A binder for this site on a HIT family protein from Phyllobacteriaceae faces a mixed chemical problem. Nonpolar side chains lie among charged ones, on helices and on loops with exposed backbone, and any polar group that the binder strips of water needs a new partner.

The target sequence is: MTTPSKTRTLDSRLEKDTIPIASSDAWQTRLMNDSRWPWIIVVPVLPGISDIDDYPPGGLGPLVNYLSEISAALKEMGVCTSTNVATLGNVVTQMHWHVVGRREDDANWPGPVWGFETALPYGKEEAETFIDSFRKALHVPF

The starting design, a 65-residue minibinder, is: STPKEKREMKAKLTEMRLKQLKIQLKQLRAGSKNGEFSKEKIAQILKKIPVVEAGIAEAKAQLAQ

Predicted complex (target, then binder):
């Protein structure tokens, strides 16, 4: 008794370490629970996708356009002056894309955010404020 | 949302940035330290904090009008 389309289950480490923003038929959009950087995670719902070459032909264009729109939204919010975009699958193999807002006075600049010290979780109101601002700055559907 | 609500949101995001700068400063001063890079980062943050504080104060004054 399954629905006509089965959504891939979110890896528990992604669920634990991120805060949900929105879901669509294509992907989940989530906030990394680390307030040191404005940091968005996009998790495609396609099953069996780990690395970029696993994506079906024609699917990467819409995904990359969405990541670009997220980068623009973060800048419009005024929370960063540049962004880094990456996917890193050695621990969590479920494909997930990072869009990280960066500023020259942020933690670890100019070094990467991955692996730096210990995450600093958002307070509840801080997360709600960030997410509400992000939703208003994103000018495309999730 | 209204223009006032958008200005309120931006002010809150700026306050969150100020909090992050202060946390970074505290961690850098307490941490192992080291070297010229850490001292340069501390100096950078010390210069930024009053600028960000002044921007928050101005934003709050504008919202009170």
């Amino acid at each position: 008794m399954t629905t006509p389309s089965k959504t891939r289950t979110l890896d528990s480490r992604l669920e634990k370490d991120t805060i949900p923003i929105a879901s669509s038929d294509a992907w989940q959009t989530r906030l990394m629970n680390d307030s040191r950087w404005p940091w968005i995670i996009v998790v495609p719902v396609l099953p069996g996708i780990s690395d970029i070459d696993d994506y079906p032909p024609g699917g990467l264009g819409p995904l990359v356009n969405y990541l670009s729109e997220i980068s623009a939204a973060l800048k419009e919010m005024g929370v960063c002056t540049s962004t880094n975009v990456a996917t890193l699958g050695n621990v969590v193999t479920q494909m997930h894309w990072h869009v990280v807002g960066r500023r020259e006075d942020d933690a670890n600049w100019p070094g990467p955010v991955w692996g730096f010290e210990t995450a600093l979780p958002y307070g509840k109101e801080e997360a709600e404020t960030f997410i509400d601002s992000f939703r208003k700055a994103l000018h495309v559907p999730f | 949302s209204t223009p006032k609500e958008k200005r309120e949101m931006k002010a809150k995001l700026t306050e969150m940035r100020l909090k992050q700068l202060k946390i970074q400063l505290k961690q850098l001063r307490a941490g192992s330290k080291n070297g010229e890079f850490s001292k340069e980062k501390i100096a950078q943050i010390l210069k930024k904090i009053p600028v960000v504080e002044a921007g928050i104060a101005e934003a709050k004054a504008q919202l009170a009008q």

All structures and binding outcomes here are computed, and no experiment backs them. Each candidate is compared with the reference, the best design so far.

## Candidate 1: Asn34 to Asp

The binder's Asn34 sits in a loop and makes no lasting contact with the target. Does binding survive the edit to Asp intact?

Prediction: Yes, intact. The reference stays as it is.

Asp34 finds no steady partner either, so the added negative charge probably lies too far away to matter.

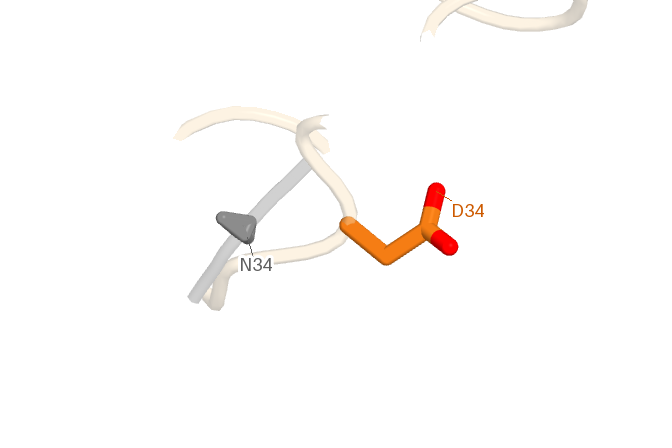
Asn34 to Asp, with no target residue near enough to draw; close-ups show the old side chain in gray, the new in orange and target residues in blue. Each close-up shows one of several predicted models, with close polar atoms joined by dashes; a bond that most other predictions lack is treated as absent in the text.

## Candidate 2: Met16 to Pro

Met16, in the binder's first helix, rests against the target's Tyr122 and Glu126. Might the Pro variant be expected to bind more poorly?

Prediction: Yes, poorer binding is expected, and Met16 stays.

Pro16 reaches only Glu126. Some contacts appear elsewhere, but the losses include the salt bridge from binder Lys19 to Glu126. Proline is short and lacks a backbone NH, so it likely both reduces packing and disturbs the helix.

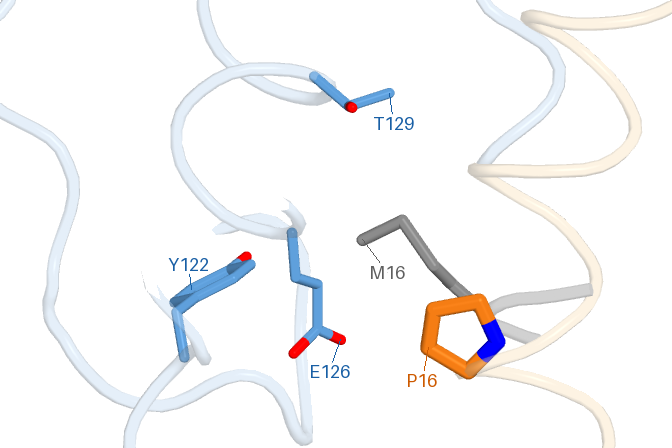
Met16 to Pro, with target Tyr122, Glu126 and Thr129.

## Candidate 3: Ile23 to Glu

Farther along that helix, Ile23 leans on the target's Leu120. Is the Glu variant predicted to be the better binder?

Prediction: No, it is predicted worse and is set aside.

Glu23 still meets Leu120, while binder Gln44 loses its hydrogen bond to the backbone of target Glu104. A carboxylate is probably a poor neighbor for leucine, which cannot replace the water it displaces.

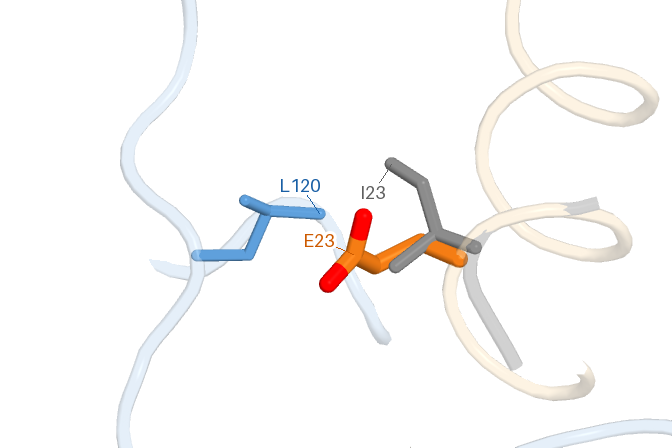
Ile23 to Glu, beside target Leu120.

## Candidate 4: Gln27 to Arg

Gln27, in the binder's first helix, only grazes the target's Glu117. What consequence does the edit to Arg have for binding?

Prediction: Modelled binding becomes stronger, and this candidate becomes the reference.

Arg27 forms a salt bridge with Glu117 and a hydrogen bond to the backbone of target Thr118. These gains apparently outweigh the nearby positive charge of target Arg36 and a lost hydrogen bond from binder Gln24 to the backbone of target Ala107.

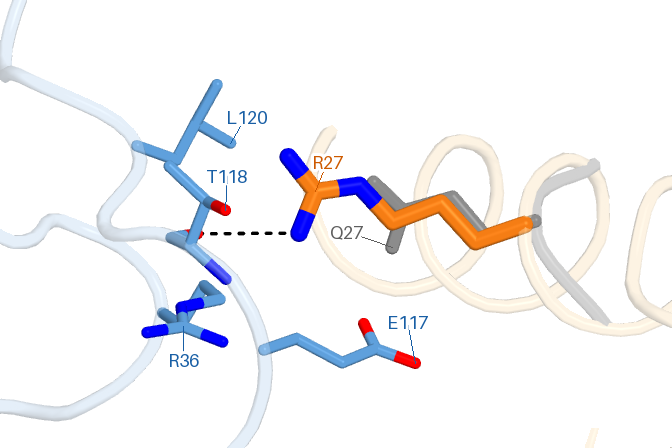
Gln27 to Arg, among target Arg36, Glu117, Thr118 and Leu120.

## Candidate 5: Arg17 to Val

Arg17, in the binder's first helix, forms a salt bridge with target Asp105 but also lies against the like-charged target Arg103. What's the verdict on Val here?

Prediction: Neutral. Computed binding is about the same, and the reference keeps Arg17.

Val17 just brushes Arg103, and binder Lys48 now pairs with Asp105. Removing an attraction and a repulsion together may roughly balance out, especially with another residue stepping in.

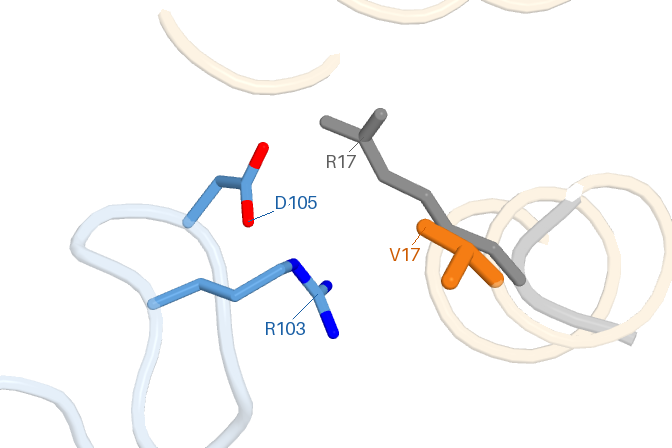
Arg17 to Val, with target Arg103 and Asp105.

## Candidate 6: Lys10 to Tyr

Lys10, early in the binder's first helix, makes only glancing contact with target Met77. Is the edit to Tyr expected to increase affinity?

Prediction: No; a large decrease is expected, so Lys10 stays.

The variant cannot be placed reliably on the target. A bulky, rigid ring may not fit here, but the slight original contact does not explain so large an effect.

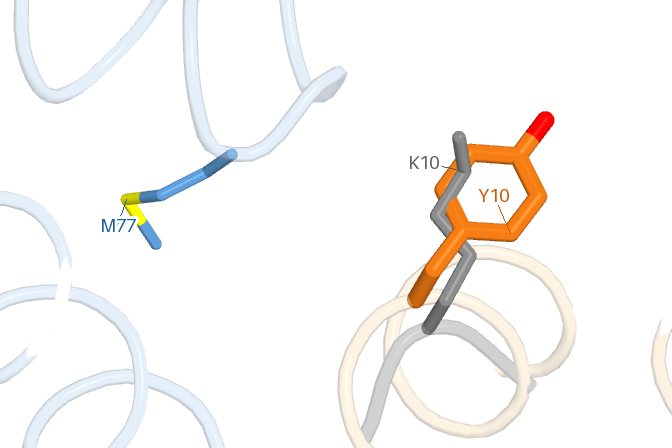
Lys10 to Tyr, near target Met77.

## Candidate 7: Lys41 to Leu

From the binder's second helix, Lys41 donates hydrogen bonds to the backbone of target Glu104 and Asp106. Does binding survive the edit to Leu intact?

Prediction: No, predicted binding weakens sharply, and the edit is dropped.

No dependable arrangement of the complex emerges. Leucine's side chain cannot donate hydrogen bonds, so the binder probably loses an anchor on this acidic loop.

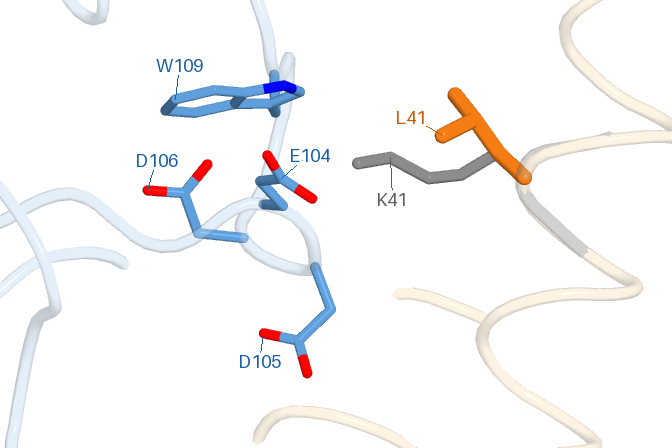
Lys41 to Leu, laid onto the reference pose, with target Glu104, Asp105, Asp106 and Trp109.

## Candidate 8: Ile23 to Leu

The binder's Ile23 sits against target Leu120, and leucine offers the same atoms with different branching. Might the Leu variant be expected to bind more poorly?

Prediction: Yes, poorer binding is expected. Ile23 remains.

Leu23 hardly reaches Leu120. Together with the Glu result, this suggests that the position depends on shape as well as nonpolar character.

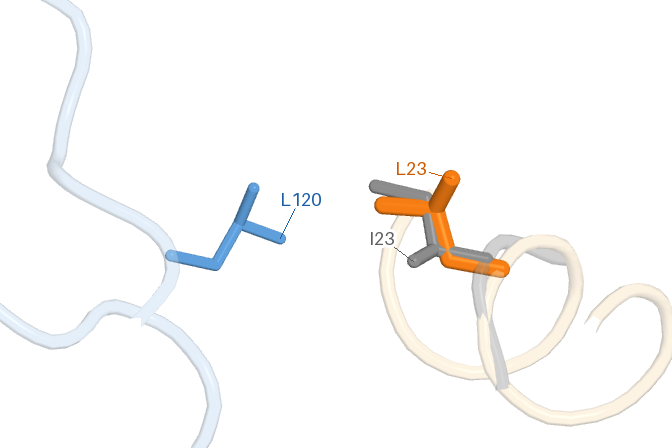
Ile23 to Leu, beside target Leu120.

## Candidate 9: Met16 to Glu

In the current reference, binder Met16 touches target Tyr122, Glu126 and Thr129. Is the Glu variant predicted to be the better binder?

Prediction: No, predicted worse, so the reference stands.

Glu16 keeps Glu126 and Thr129 but loses Tyr122, and hydrogen bonds to the target's backbone rearrange elsewhere. Giving up the aromatic contact while placing a negative charge beside Glu126 is the likely cost.

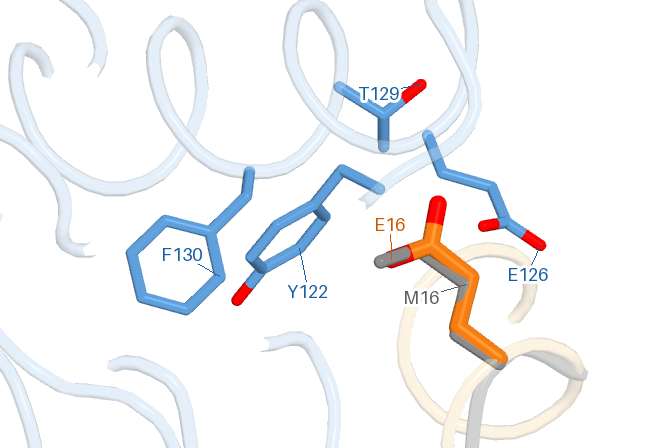
Met16 to Glu, with target Tyr122, Glu126, Thr129 and Phe130.

## Candidate 10: Leu13 to Val

Leu13, in the binder's first helix, nestles against target Val79 and Phe130. What consequence does the edit to Val have for binding?

Prediction: Modelled binding becomes much weaker, and Leu13 is kept.

The variant has no trustworthy pose from which to read contacts. Valine is shorter and less suited to a helix, so it plausibly fails to fill this hydrophobic patch.

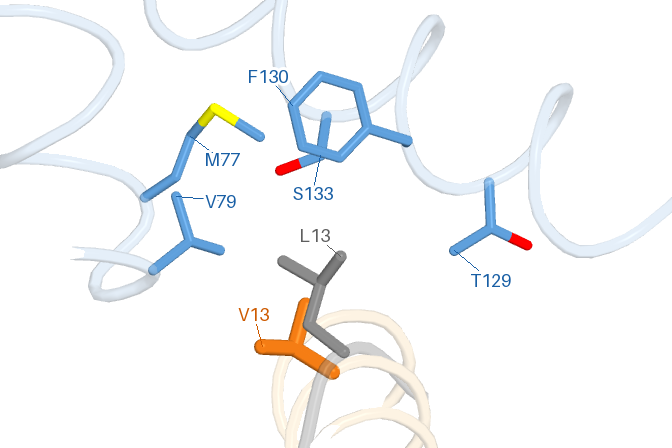
Leu13 to Val, laid onto the reference pose, with target Met77, Val79, Thr129, Phe130 and Ser133.

## Candidate 11: Met16 to Lys

Binder Met16 lies against target Tyr122, Thr129 and the negatively charged Glu126. What's the verdict on Lys in its place?

Prediction: Strongly unfavorable, with far weaker binding expected. Met16 stays.

Lys16 touches only Glu126 and forms no salt bridge, while binder Lys19 loses its own bridge to that residue. Since both charges fare worse than methionine, the position seems to call for nonpolar packing despite the neighboring acid.

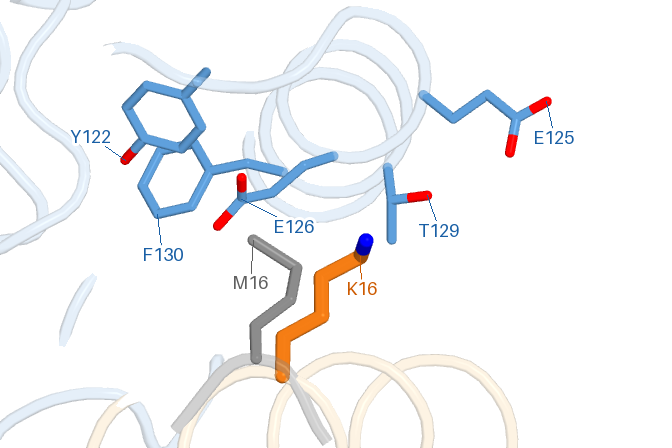
Met16 to Lys, with target Tyr122, Glu125, Glu126, Thr129 and Phe130.

## Candidate 12: Arg27 to Ala

The binder's Arg27 pairs with target Glu117 and bonds to the backbone of target Thr118, close to target Arg36. Is the edit to Ala expected to increase affinity?

Prediction: No; a decrease is expected, and Arg27 is retained.

Ala27 has no lasting target contact. Binder Gln24 regains its bond to target Ala107, but apparently that cannot compensate, which supports crediting arginine's own contacts for the earlier gain.

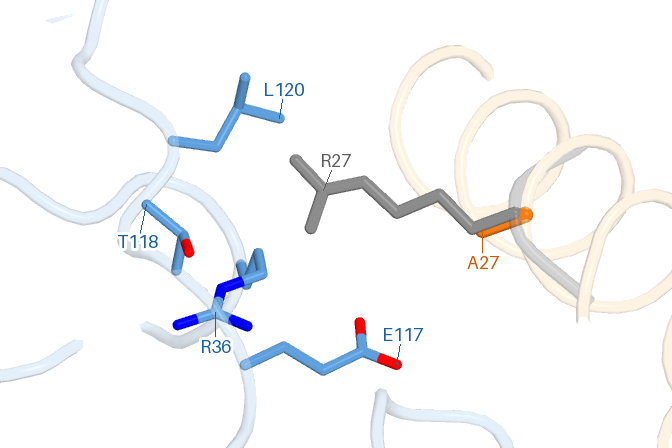
Arg27 to Ala, among target Arg36, Glu117, Thr118 and Leu120.

## Candidate 13: Lys48 to His

Lys48, in the binder's second helix, only skims target Asp105. Does binding survive the edit to His intact?

Prediction: Yes, and predicted binding improves greatly. His48 joins Arg27 in the new reference.

His48 settles against target Asp105 and Trp109 and hydrogen-bonds to the backbone of target Asp106. Binder Val51 now meets Asp105, and binder Glu58 pairs with target Arg103, although the first helix gives up some hydrogen bonds. The compact, polar ring may seat the second helix better against this loop.

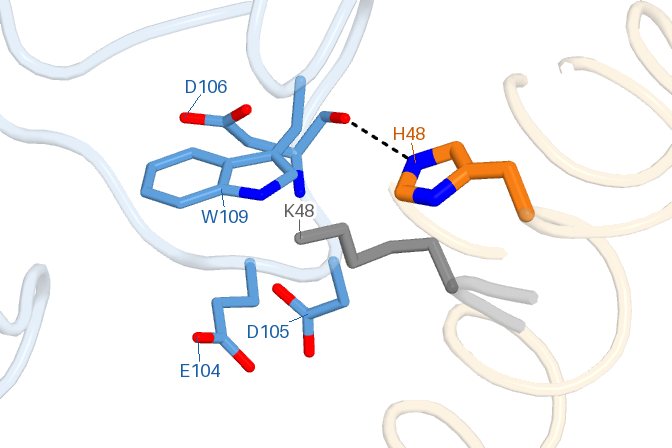
Lys48 to His, with the old binder laid onto the new pose beside target Glu104, Asp105, Asp106 and Trp109.

## Candidate 14: Lys10 to Met

Binder Lys10 now lightly touches target Glu76 and Met77. Might the Met variant be expected to bind more poorly?

Prediction: No; binding should be similar, and the reference is unchanged.

Met10 rests on target Met77 and Gly78, yet the added contact brings no clear benefit. A flexible chain may be tolerated at this edge where tyrosine's ring is not.

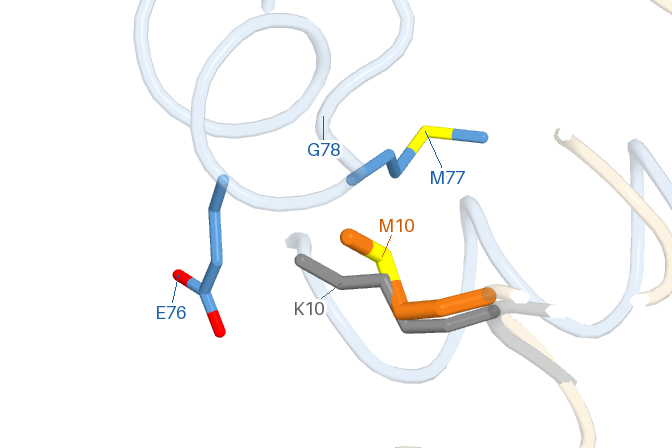
Lys10 to Met, with target Glu76, Met77 and Gly78.

## Candidate 15: Arg17 to Ala

Binder Arg17 still lies along target Arg103 and pairs with target Asp105. Is the Ala variant predicted to be the better binder?

Prediction: No, predicted worse. Arg17 stays.

Ala17 scarcely reaches Arg103, and binder Glu58 loses its salt bridge to that residue. Valine's earlier neutral result suggests that charge alone is not the explanation. Alanine may be too small, or the position may matter more in this newer reference.

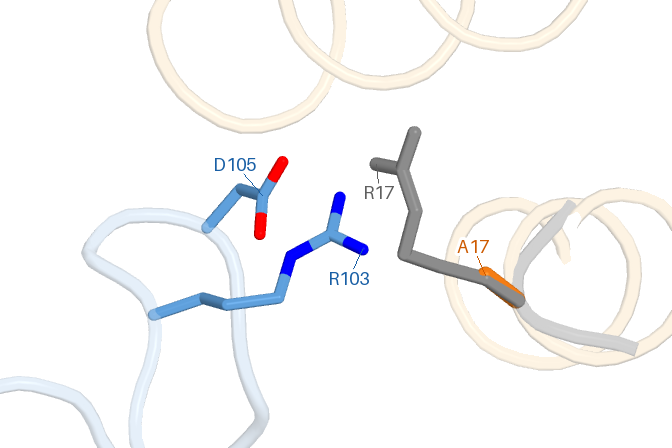
Arg17 to Ala, with target Arg103 and Asp105.

## Candidate 16: Met16 to Ser

Binder Met16 spans target Tyr122, Glu126 and Thr129. What consequence does the edit to Ser have for binding?

Prediction: Computed binding becomes weaker, and the edit is not kept.

Ser16 touches Glu126 and hydrogen-bonds to it, but loses Tyr122 and Thr129. Every replacement tried here loses Tyr122, suggesting that methionine's nonpolar reach is worth more than a new polar bond.

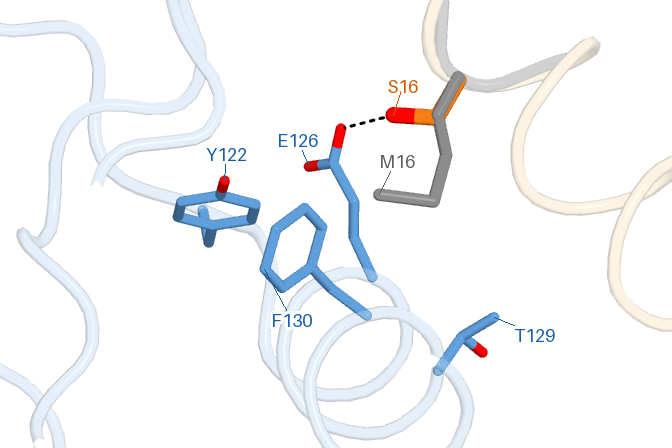
Met16 to Ser, with target Tyr122, Glu126, Thr129 and Phe130.

## Candidate 17: Gln24 to Asn

Gln24, in the binder's first helix, touches target Ala107 but no longer hydrogen-bonds to that loop. What's the verdict on Asn here?

Prediction: Favorable. Modelled binding improves, and Asn24 enters the reference.

Asn24 keeps the Ala107 contact and bonds to the backbone of target Asp105 and Asp106. Binder Arg27 gains packing against target Phe116 and Glu117. In exchange, binder Arg17 loses its salt bridge, and binder His48 its contacts with Asp105 and Asp106. The shorter amide probably matches the distance to the loop better.

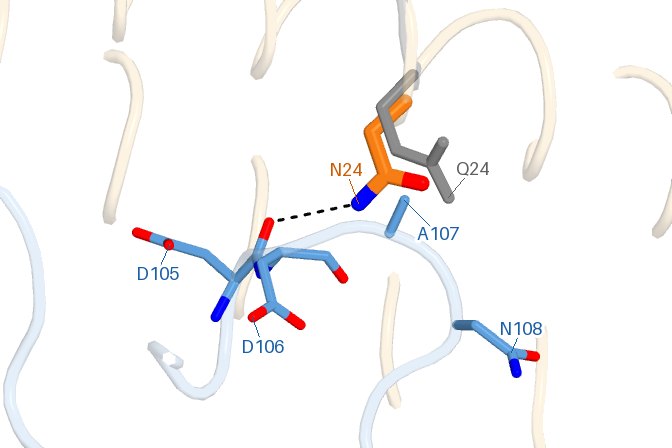
Gln24 to Asn, with target Asp105, Asp106, Ala107 and Asn108.

## Candidate 18: Glu58 to Asp

Glu58, in the binder's second helix, pairs with target Arg103 while sitting near the like-charged target Asp105. Is the edit to Asp expected to increase affinity?

Prediction: No; little change is expected, and Glu58 stays.

Asp58 makes no steady target contact, while binder Arg17 recovers its bridge to Asp105. That recovery and the relieved repulsion may offset the lost attraction.

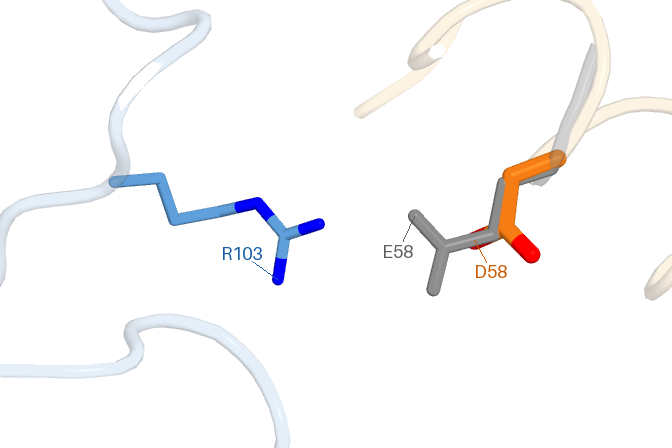
Glu58 to Asp, near target Arg103.

## What this target wants

The best design is candidate 17, which carries Gln27 to Arg, Lys48 to His and Gln24 to Asn. Its interface is modelled with confidence, and it is predicted to bind far better than the start.

Its sequence is: STPKEKREMKAKLTEMRLKQLKINLKRLRAGSKNGEFSKEKIAQILKHIPVVEAGIAEAKAQLAQ

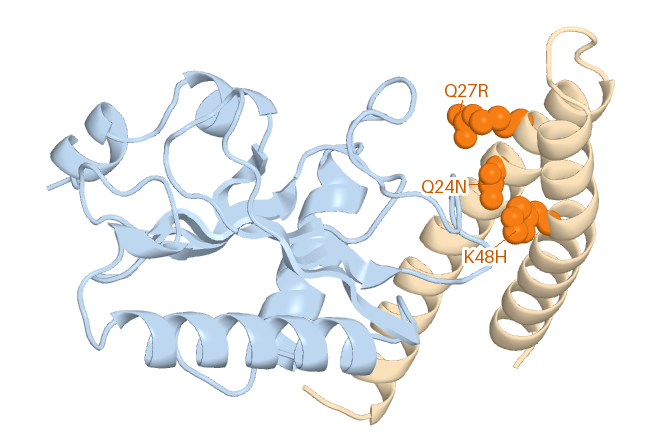
The final complex, with the target in pale blue, the binder in pale orange and side chains that differ from the start as orange spheres.

On the binder's first helix, the predictions favor nonpolar side chains of particular length and shape: Leu13 against target Met77, Val79 and Phe130, and Met16 reaching target Tyr122. Toward the target's loops they favor well-placed polar groups, with a short amide at binder position 24 for the backbone of target Asp105 and Asp106, and a long positive side chain at 27 for target Glu117.

They also favor Ile23, Lys41 and especially His48 in the binder over the alternatives tried. None of these holds a steady contact in the final model, so their roles are inferred from earlier ones.

The predictions argue against shortening binder residue 13, putting proline, serine or a charge at 16, placing tyrosine at 10, or trimming 17 or 27 to alanine. Positions 34 and 58 tolerate aspartate. Overall, they favor preserving the hydrophobic packing and then fitting polar side chains to the target's loops.